The target was a cupin type-2 domain-containing protein from Candidatus Firestonebacteria, possibly a single domain of a longer chain. Its site was a patch of strands and loops, approached by a 65-residue helical minibinder. All structures and outcomes here are computed predictions, and none was measured in an assay.

Target sequence: MYLKKFKNGILLDRKTSINLELGLVKKKKDQLTALGLHLDEEEVYIVLKGKGRLLLGKKYKNVGPGTVVYVPAGVPHQFKALSNDFEYIYAATWPEELKKKKGSRS

Starting binder sequence: GFTKEEREQARQQYLVLKKFAKENGLELKTKEDLKKVIKEFAKNYSKEVEKALMEKVDVIAEFLQ

Computed backbone of the complex, before any changes:
């Protein structure tokens, strides 16, 4: 069993999980995330607090608490915080080389 | 220099651009090649995507042969 309270940064890493990474991101108003672009990683974002603007592919969408975002592999994405309390969780898959190393999961 | 986080982000960006270049018959050996590939890739999305990738061109170029 793995239990962890939210804190800024990586919450679940490759020391614990074969396939998944989770993290919490907090941003102040007008801060941007790096442009995300991942070859084989699908990502899910869950907005917990505040307001943000999502760039996903060609589209922009304003997001708030309770918004769930699915990002397909290979699609560029970026958040801009629109409030000082913008906060979200991400879940992403590991790079292919780590999946190949494990071979299987129980 | 670049941070570990910047290099990891750039490595992931490079892998997508490399696959795109291969699928579209584009060379990807020089920094000038990389700029051309970024422009072609971003045509599928937006000028903002092009700008964001171009701002990282130097760190992405560290992964070229």
């Amino acid at each position: 069993m793995y239990l962890k309270k939210f804190k800024n940064g990586i919450l679940l890493d490759r020391k614990t999980s074969i396939n998944l990474e989770l993290g919490l991101v907090k941003k102040k108003k007008d801060q941007l995330t790096a442009l995300g672009l991942h070859l084989d990683e699908e990502e899910v974002y869950i907005v917990l607090k505040g307001k943000g603007r999502l760039l996903l592919g060609k589209k922009y969408k304003n997001v708030g608490p309770g918004t769930v975002v699915y990002v397909p592999a290979g699609v560029p994405h970026q958040f801009k915080a629109l409030s000082n309390d913008f906060e979200y969780i991400y879940a992403a898959t590991w790079p292919e080389e780590l999946k190949k190393k494990k071979g299987s999961r129980s | 220099g670049f941070t570990k986080e910047e290099r990891e982000q750039a490595r992931q960006q490079y892998l997508v651009l490399k696959k795109f270049a291969k699928e579209n018959g584009l060379e990807l050996k020089t920094k000038e090649d990389l700029k051309k590939v970024i422009k072609e890739f971003a045509k599928n999305y937006s000028k903002e995507v092009e700008k964001a990738l171009m701002e990282k061109v130097d760190v992405i170029a560290e992964f070229l042969q």

On the target, the site included Leu55, Lys59, Tyr60 and Gln78 in strands, with loops supplying Ala34, Leu35, Leu37, His38, Leu39, Gly57, Lys58, Gly74, Val75 and Pro76. Every mutation below was made in the binder, and each variant was built from and compared with the current lead, initially the starting design.

## Round 1: Gln12Asp/Tyr45Arg

Gln12, in helix 1, packed against target His38 and hydrogen-bonded to it, while Tyr45, in helix 2, lay on target Gly57 and Pro76. With both replaced, the modelled interaction got weaker, and no reliable pose emerged. Glycine and proline offer a surface well suited to an aromatic ring, which a flexible, charged arginine may cover poorly. The aspartate could also have contributed.

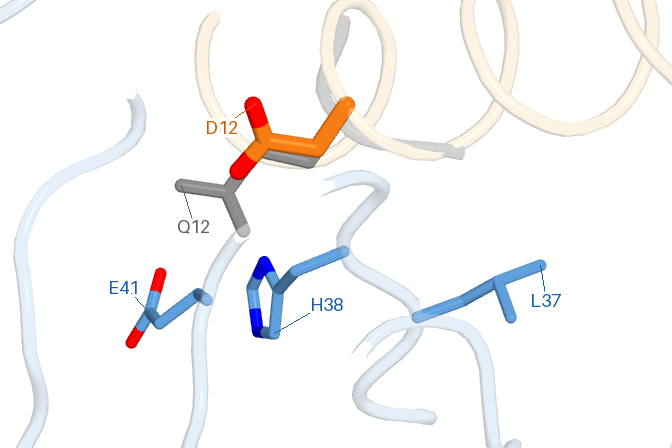
Gln12Asp near target Leu37, His38 and Glu41, with the old side chain gray, the new one orange and target residues blue. These views use one predicted model apiece and draw its polar contacts as dashes; a bond that most other predictions lack is treated as absent in the text.

## Round 2: Ser46Trp/Ala52Val

Ser46, in the loop between helices 2 and 3, had no steady contact with the target, and Ala52, in helix 3, packed on target Leu35. The variant came out weaker in the model and could not be placed with confidence. Tryptophan may have been too bulky for the loop position, and valine is a poorer helix former than alanine, but their effects could not be separated.

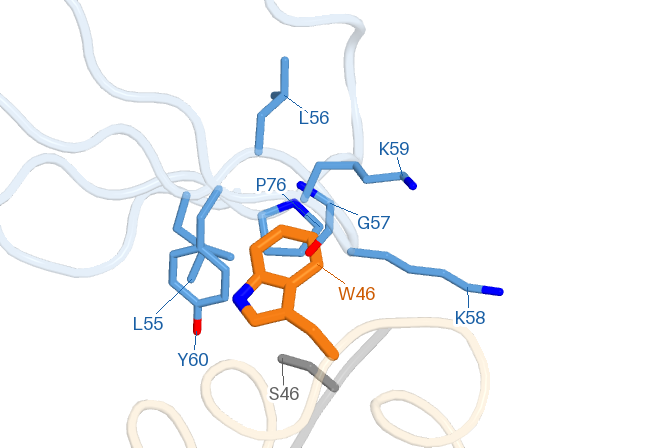
Ser46Trp laid onto the earlier design's pose, near target Leu55, Lys58 and Tyr60.

## Round 3: Glu48Asp/Ala52Leu

Both mutations fell in helix 3. Glu48 formed a salt bridge with target Arg53, packed on target Leu55 and Tyr60, and hydrogen-bonded to that tyrosine, while Ala52 touched target Leu35. This pair strengthened the modelled interaction and became the current lead.

Asp48 kept the hydrogen bond to Tyr60 but gave up the salt bridge and the packing. Leu52 reached target Gln78 as well as Leu35. The larger hydrophobic side chain plausibly filled space that alanine had left open, though neither mutation was tested alone.

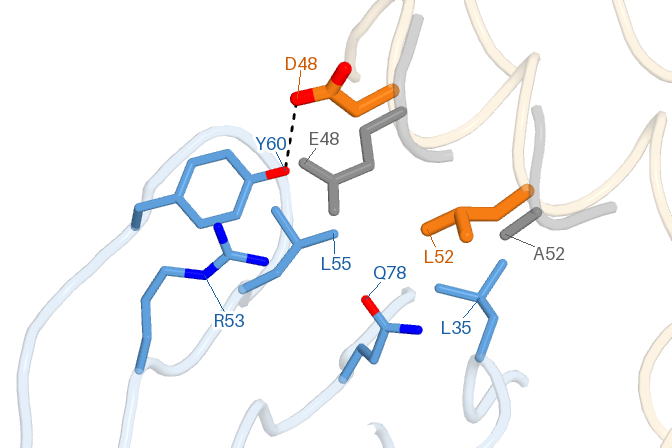
Glu48Asp/Ala52Leu with target Leu35, Arg53, Leu55, Tyr60 and Gln78.

## Round 4: Phe41Ile/Val49Thr

Phe41, in helix 2, rested on target Leu37, and Val49, in helix 3, on target Pro76. The modelled interaction weakened. Ile41 made no steady contact, and binder Gln9 lost its packing on target Ala34. Thr49 still met Pro76, but with a hydroxyl in place of a methyl. Shorter reach at 41 and added polarity at 49 were both plausible costs.

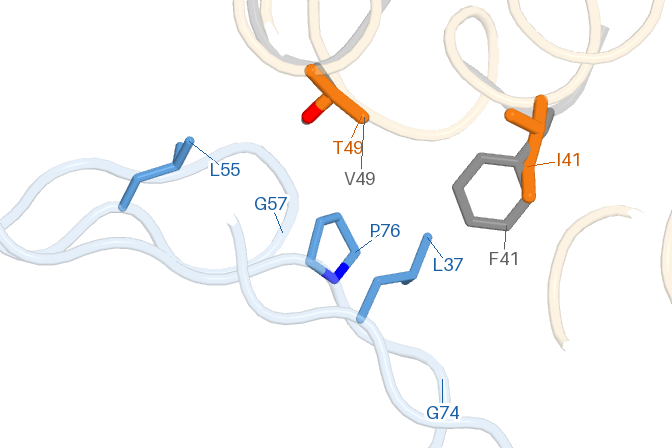
Phe41Ile/Val49Thr with target Leu37, Leu55 and Pro76.

## Round 5: Gln12Leu/Val49Gln

Here the residues replaced were Gln12, hydrogen-bonded to target His38, and Val49, seated on target Pro76. The result was a far weaker modelled interaction with no dependable pose. The pair put a nonpolar group at a polar contact and an amide at a nonpolar one, so either mismatch might have been responsible.

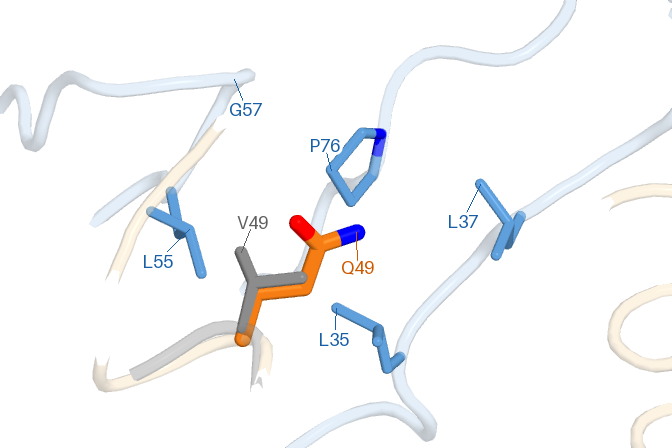
Val49Gln laid onto the earlier design's pose, near target Leu35, Leu55 and Pro76.

## Round 6: Gln13Gly/Leu15Arg

In helix 1, Gln13 hydrogen-bonded to the backbone of target Leu35, and Leu15 only grazed target Leu39. Changing them left the modelled interaction weaker.

The new contacts looked attractive: Arg15 packed on Leu39 and formed salt bridges with target Asp40 and Glu97, and the backbone of Gly13 hydrogen-bonded to that of target Leu37. However, the Gln13 side-chain bond was gone, as was binder Gln9's contact with target Ala34. Exposed salt bridges often add little, and glycine may have loosened the helix.

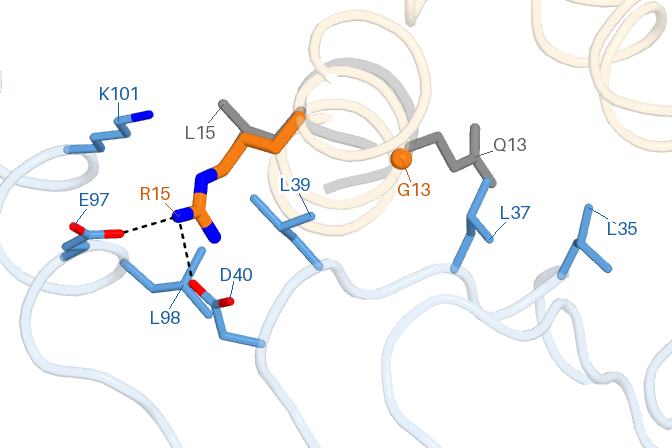
Gln13Gly/Leu15Arg with target Leu35, Leu37, Leu39, Asp40 and Glu97.

## Round 7: Gln12Ile/Tyr45Val

Isoleucine replaced the glutamine bonded to target His38, and valine replaced the tyrosine covering target Gly57 and Pro76. In the model, the interaction became much weaker and the binder had no convincing placement. Isoleucine has no side-chain hydrogen-bonding group, and valine was probably too short to cover the same surface as the ring.

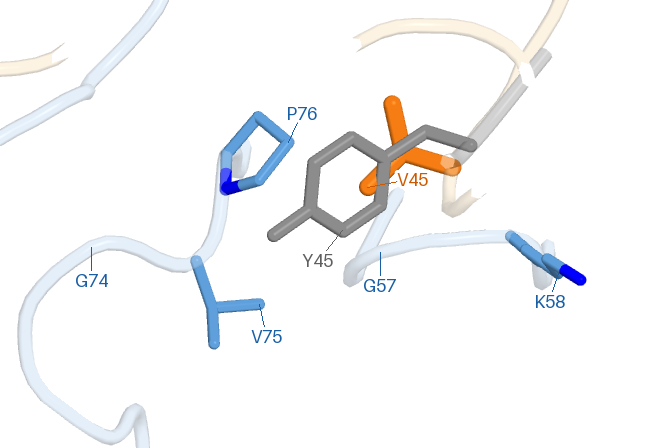
Tyr45Val beside target Gly57, Val75 and Pro76.

## Round 8: Asn44Asp/Leu52Tyr

Asn44, in helix 2, brushed target Lys58, while Leu52 packed on target Leu35 and Gln78. A weaker modelled interaction followed. Asp44 remained at the fringe of Lys58 despite the complementary charge. Tyr52 packed on target Ala34 and Leu35 and hydrogen-bonded to the Leu35 backbone, but no longer touched Gln78. An aliphatic side chain may fit here better, although the contacts alone did not explain the decline.

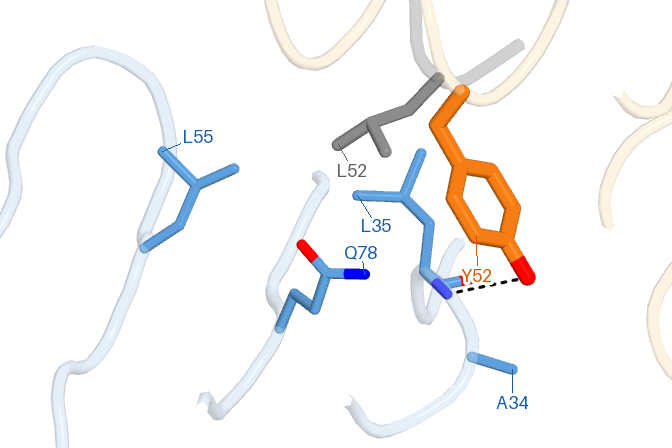
Leu52Tyr with target Ala34, Leu35 and Gln78.

## Round 9: Lys19Glu/Tyr45Asn/Leu53Phe

These mutations spanned all three helices. Lys19 had packed on target Leu39, Tyr45 on target Gly57 and Pro76, and Leu53 on target Leu35. Together they weakened the modelled interaction sharply, leaving no trustworthy pose. Losing the ring at 45 was again a suspect, but the charge reversal at 19 and the extra bulk at 53 could not be excluded.

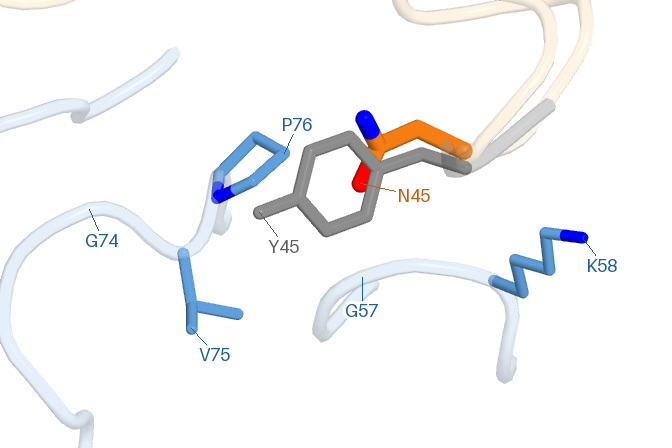
Tyr45Asn beside target Gly57, Lys58 and Pro76.

## Round 10: Gln12Ala/Leu52Ile

Gln12 supplied the hydrogen bond to target His38, and Leu52 the packing on target Leu35 and Gln78. The modelled interaction was essentially unchanged, so the current lead stayed.

Ala12 made only glancing contact with target Leu37 and His38, and Ile52 kept Leu35 alone. The His38 bond was apparently dispensable with a small residue at 12. This suggested that the earlier variants at that position had suffered from their shape, charge or accompanying mutations more than from the missing bond.

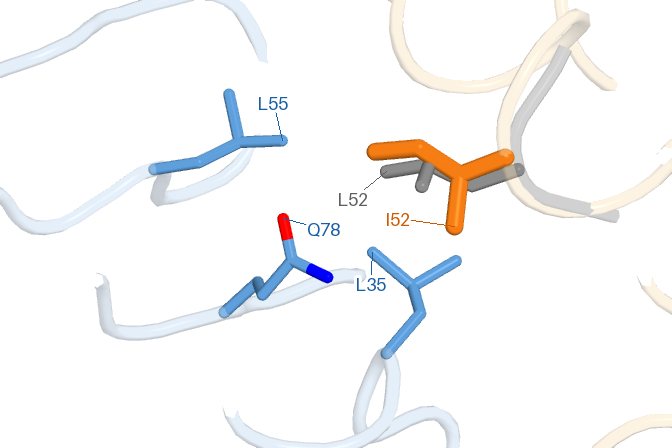
Leu52Ile with target Leu35, Leu55 and Gln78.

## Round 11: Lys19Arg/Val49Arg

Arginine went in for both Lys19, which lay against target Leu39, and Val49, which lay against target Pro76. The modelled interaction got far weaker, and the pose became uncertain. Lysine to arginine is conservative, so the likelier cause was forcing a long, charged side chain into the nonpolar space at 49.

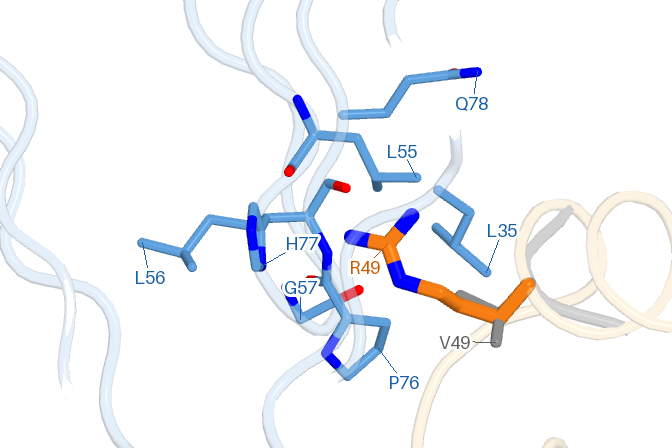
Val49Arg laid onto the earlier design's pose, near target Leu35, Leu55 and Pro76.

## Round 12: Glu8Tyr/Gln12Ser

Glu8, in helix 1, had no persistent target contact, and Gln12 was bonded to target His38. The model gave a stronger interaction, and both mutations entered the current lead.

Ser12 kept a hydrogen bond to His38 and added one to the backbone of target Leu37, whereas Tyr8 merely skimmed target Glu41 and Lys102. A short hydroxyl side chain seemed well matched to this loop, staying compact while finding polar partners.

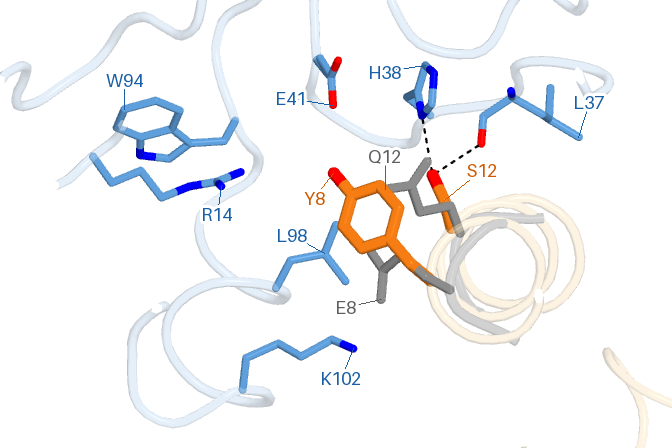
Glu8Tyr/Gln12Ser with target Leu37, His38, Glu41 and Lys102.

## Round 13: Tyr8Glu/Lys36Arg

Tyr8, in light contact with target Glu41 and Lys102, reverted to glutamate, and Lys36, a helix 2 residue with no steady target contact, became arginine. This made no appreciable difference to the modelled interaction, and the current lead kept Tyr8 and Lys36. Neither new residue engaged the target consistently. Since the tyrosine could be removed without evident cost, Ser12 probably accounted for the previous gain.

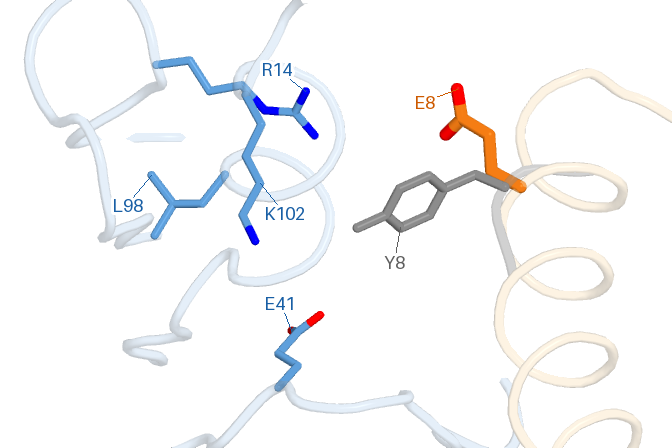
Tyr8Glu near target Glu41 and Lys102.

## Round 14: Lys39Arg/Ser46Met/Val49Ile

Neither Lys39, in helix 2, nor the loop residue Ser46 had a lasting contact with the target, while Val49 packed on target Pro76. The modelled interaction grew stronger, and all three mutations were carried forward.

Met46 packed on target Leu55, Lys58 and Tyr60, and Ile49 reached Leu55 while keeping Pro76. Arg39 stayed uninvolved. The likely benefit was a broader hydrophobic patch around Leu55, shared in unknown proportion between 46 and 49. Flexible methionine may have settled where the rigid tryptophan of round 2 could not.

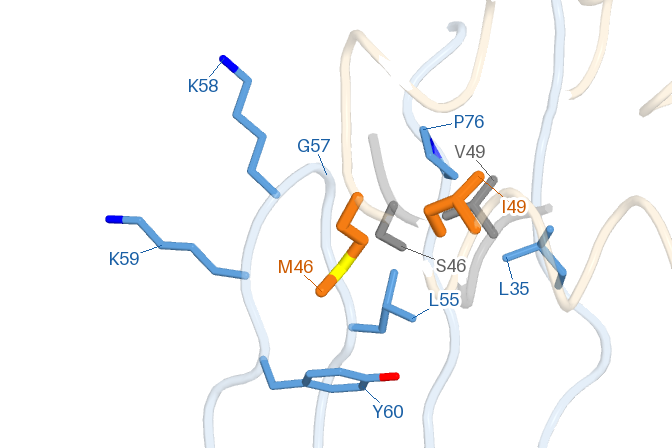
Ser46Met/Val49Ile with target Leu55, Lys58, Tyr60 and Pro76.

## Round 15: Gln13Gly/Met46Asp

Gln13 bonded to the backbone of target Leu35 and packed on target Leu37, and Met46 covered target Leu55, Lys58 and Tyr60. Replacing them made the modelled interaction much weaker, with no credible pose. Gly13 had still allowed a pose in round 6, which cast some suspicion on aspartate, a poor partner for Leu55 even with Lys58 nearby.

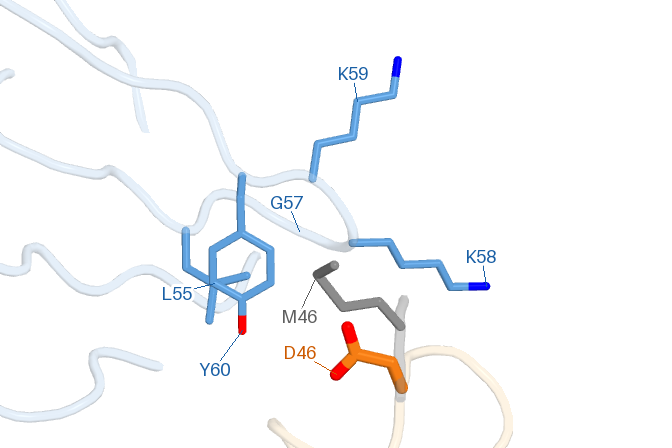
Met46Asp near target Leu55, Lys58 and Tyr60.

## Round 16: Leu15Val/Leu53Tyr

Leu15 packed on target Leu39, and Leu53, in helix 3, on target Leu35 and Leu37. The modelled interaction turned far weaker, and no clear binding mode remained. As in round 9, an aromatic ring at 53 may have crowded the target's leucines. Valine at 15 could also have cost reach and helix stability.

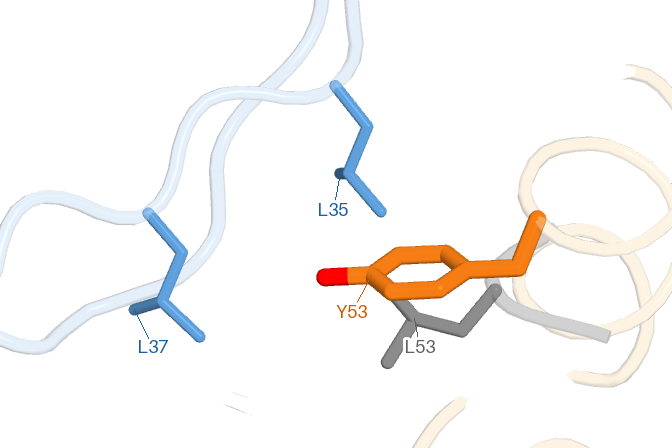
Leu53Tyr beside target Leu35 and Leu37.

## Round 17: Arg11Met/Asn44Ser

Arg11, in helix 1, formed a salt bridge with target Glu97, and Asn44 lightly touched target Lys58. The modelled interaction held about level, and neither mutation was kept. Met11 had no steady contact, while Ser44 grazed Lys58 as before. The peripheral salt bridge apparently contributed little.

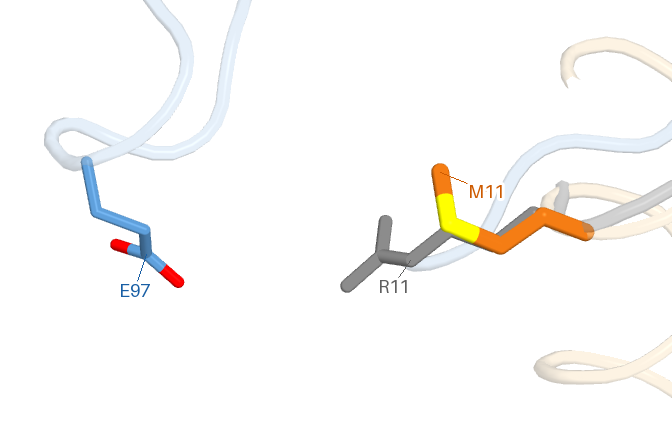
Arg11Met near target Glu97.

## Round 18: Phe41Ile/Tyr45Val

This round exchanged both aromatic contacts of helix 2, Phe41 on target Leu37 and Tyr45 on target Gly57 and Pro76, for branched aliphatic residues. The modelled interaction was greatly weakened, and the binder lacked a reliable pose. Each mutation had already appeared in a weaker variant, consistent with these positions needing a ring's reach and breadth as well as its hydrophobicity.

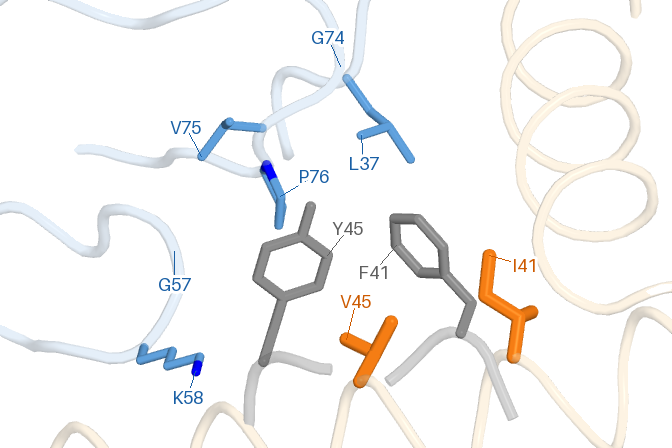
Phe41Ile/Tyr45Val laid onto the earlier design's pose, with target Leu37, Gly57 and Pro76.

## Round 19: Gln9Asn/Asn44Gln

Gln9, in helix 1, packed on target Ala34, and Asn44 sat at the edge of target Lys58. Swapping the amides produced a stronger modelled interaction, and the variant became the current lead. Asn9 only brushed Ala34, and Gln44 still only brushed Lys58, so the contacts did not explain the gain.

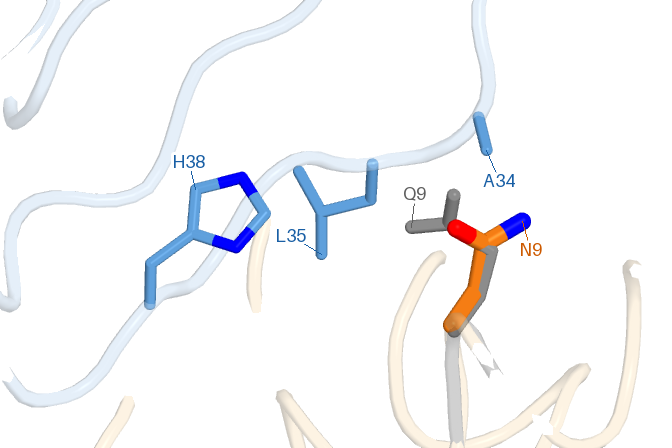
Gln9Asn with target Ala34, Leu35 and His38.

## The final design and what the predictions favor

The round 19 design was the best overall, with a confidently predicted interface and a far stronger modelled interaction than the start. It carried Glu8Tyr/Gln9Asn/Gln12Ser/Lys39Arg/Asn44Gln/Ser46Met/Glu48Asp/Val49Ile/Ala52Leu.

Final binder sequence: GFTKEERYNARSQYLVLKKFAKENGLELKTKEDLKKVIREFAKQYMKDIEKLLMEKVDVIAEFLQ

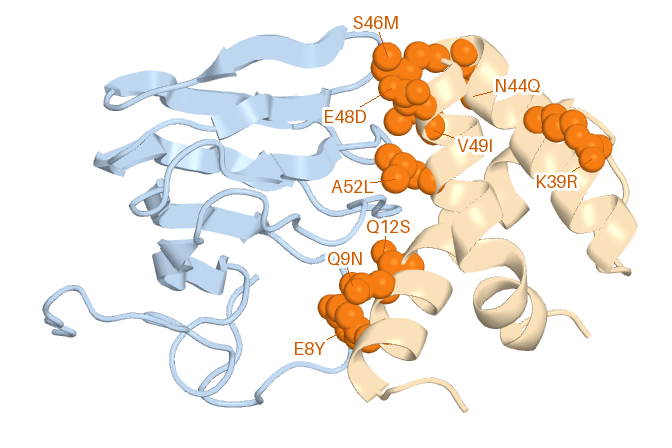
The whole final complex, with the target pale blue, the binder pale orange and side chains that differ from the start shown as orange spheres.

Because mutations always came in groups, preferences at single positions remain inferences. The predictions favor hydrophobic coverage of two target patches. At target Leu35, Leu37 and Leu39, that means binder Leu15, Val16, Phe41, Leu52, Leu53 and the aliphatic stem of Lys19, though Val16 was never varied. At target Leu55, Gly57, Tyr60 and Pro76, it means an aromatic Tyr45, a flexible nonpolar Met46 and a branched aliphatic Ile49.

Among the binder's polar contacts, the predictions favor a small Ser12 bonding to target His38 and the Leu37 backbone, Gln13 bonding to the target's Leu35 backbone, and Asp48 bonding to target Tyr60. Peripheral salt bridges showed no clear predicted benefit. The changes to avoid are removing the rings at 41 or 45, adding rings at 46, 52 or 53, and placing polar or charged residues at 49, aspartate at 46, glycine at 13, or aspartate or a large aliphatic residue at 12.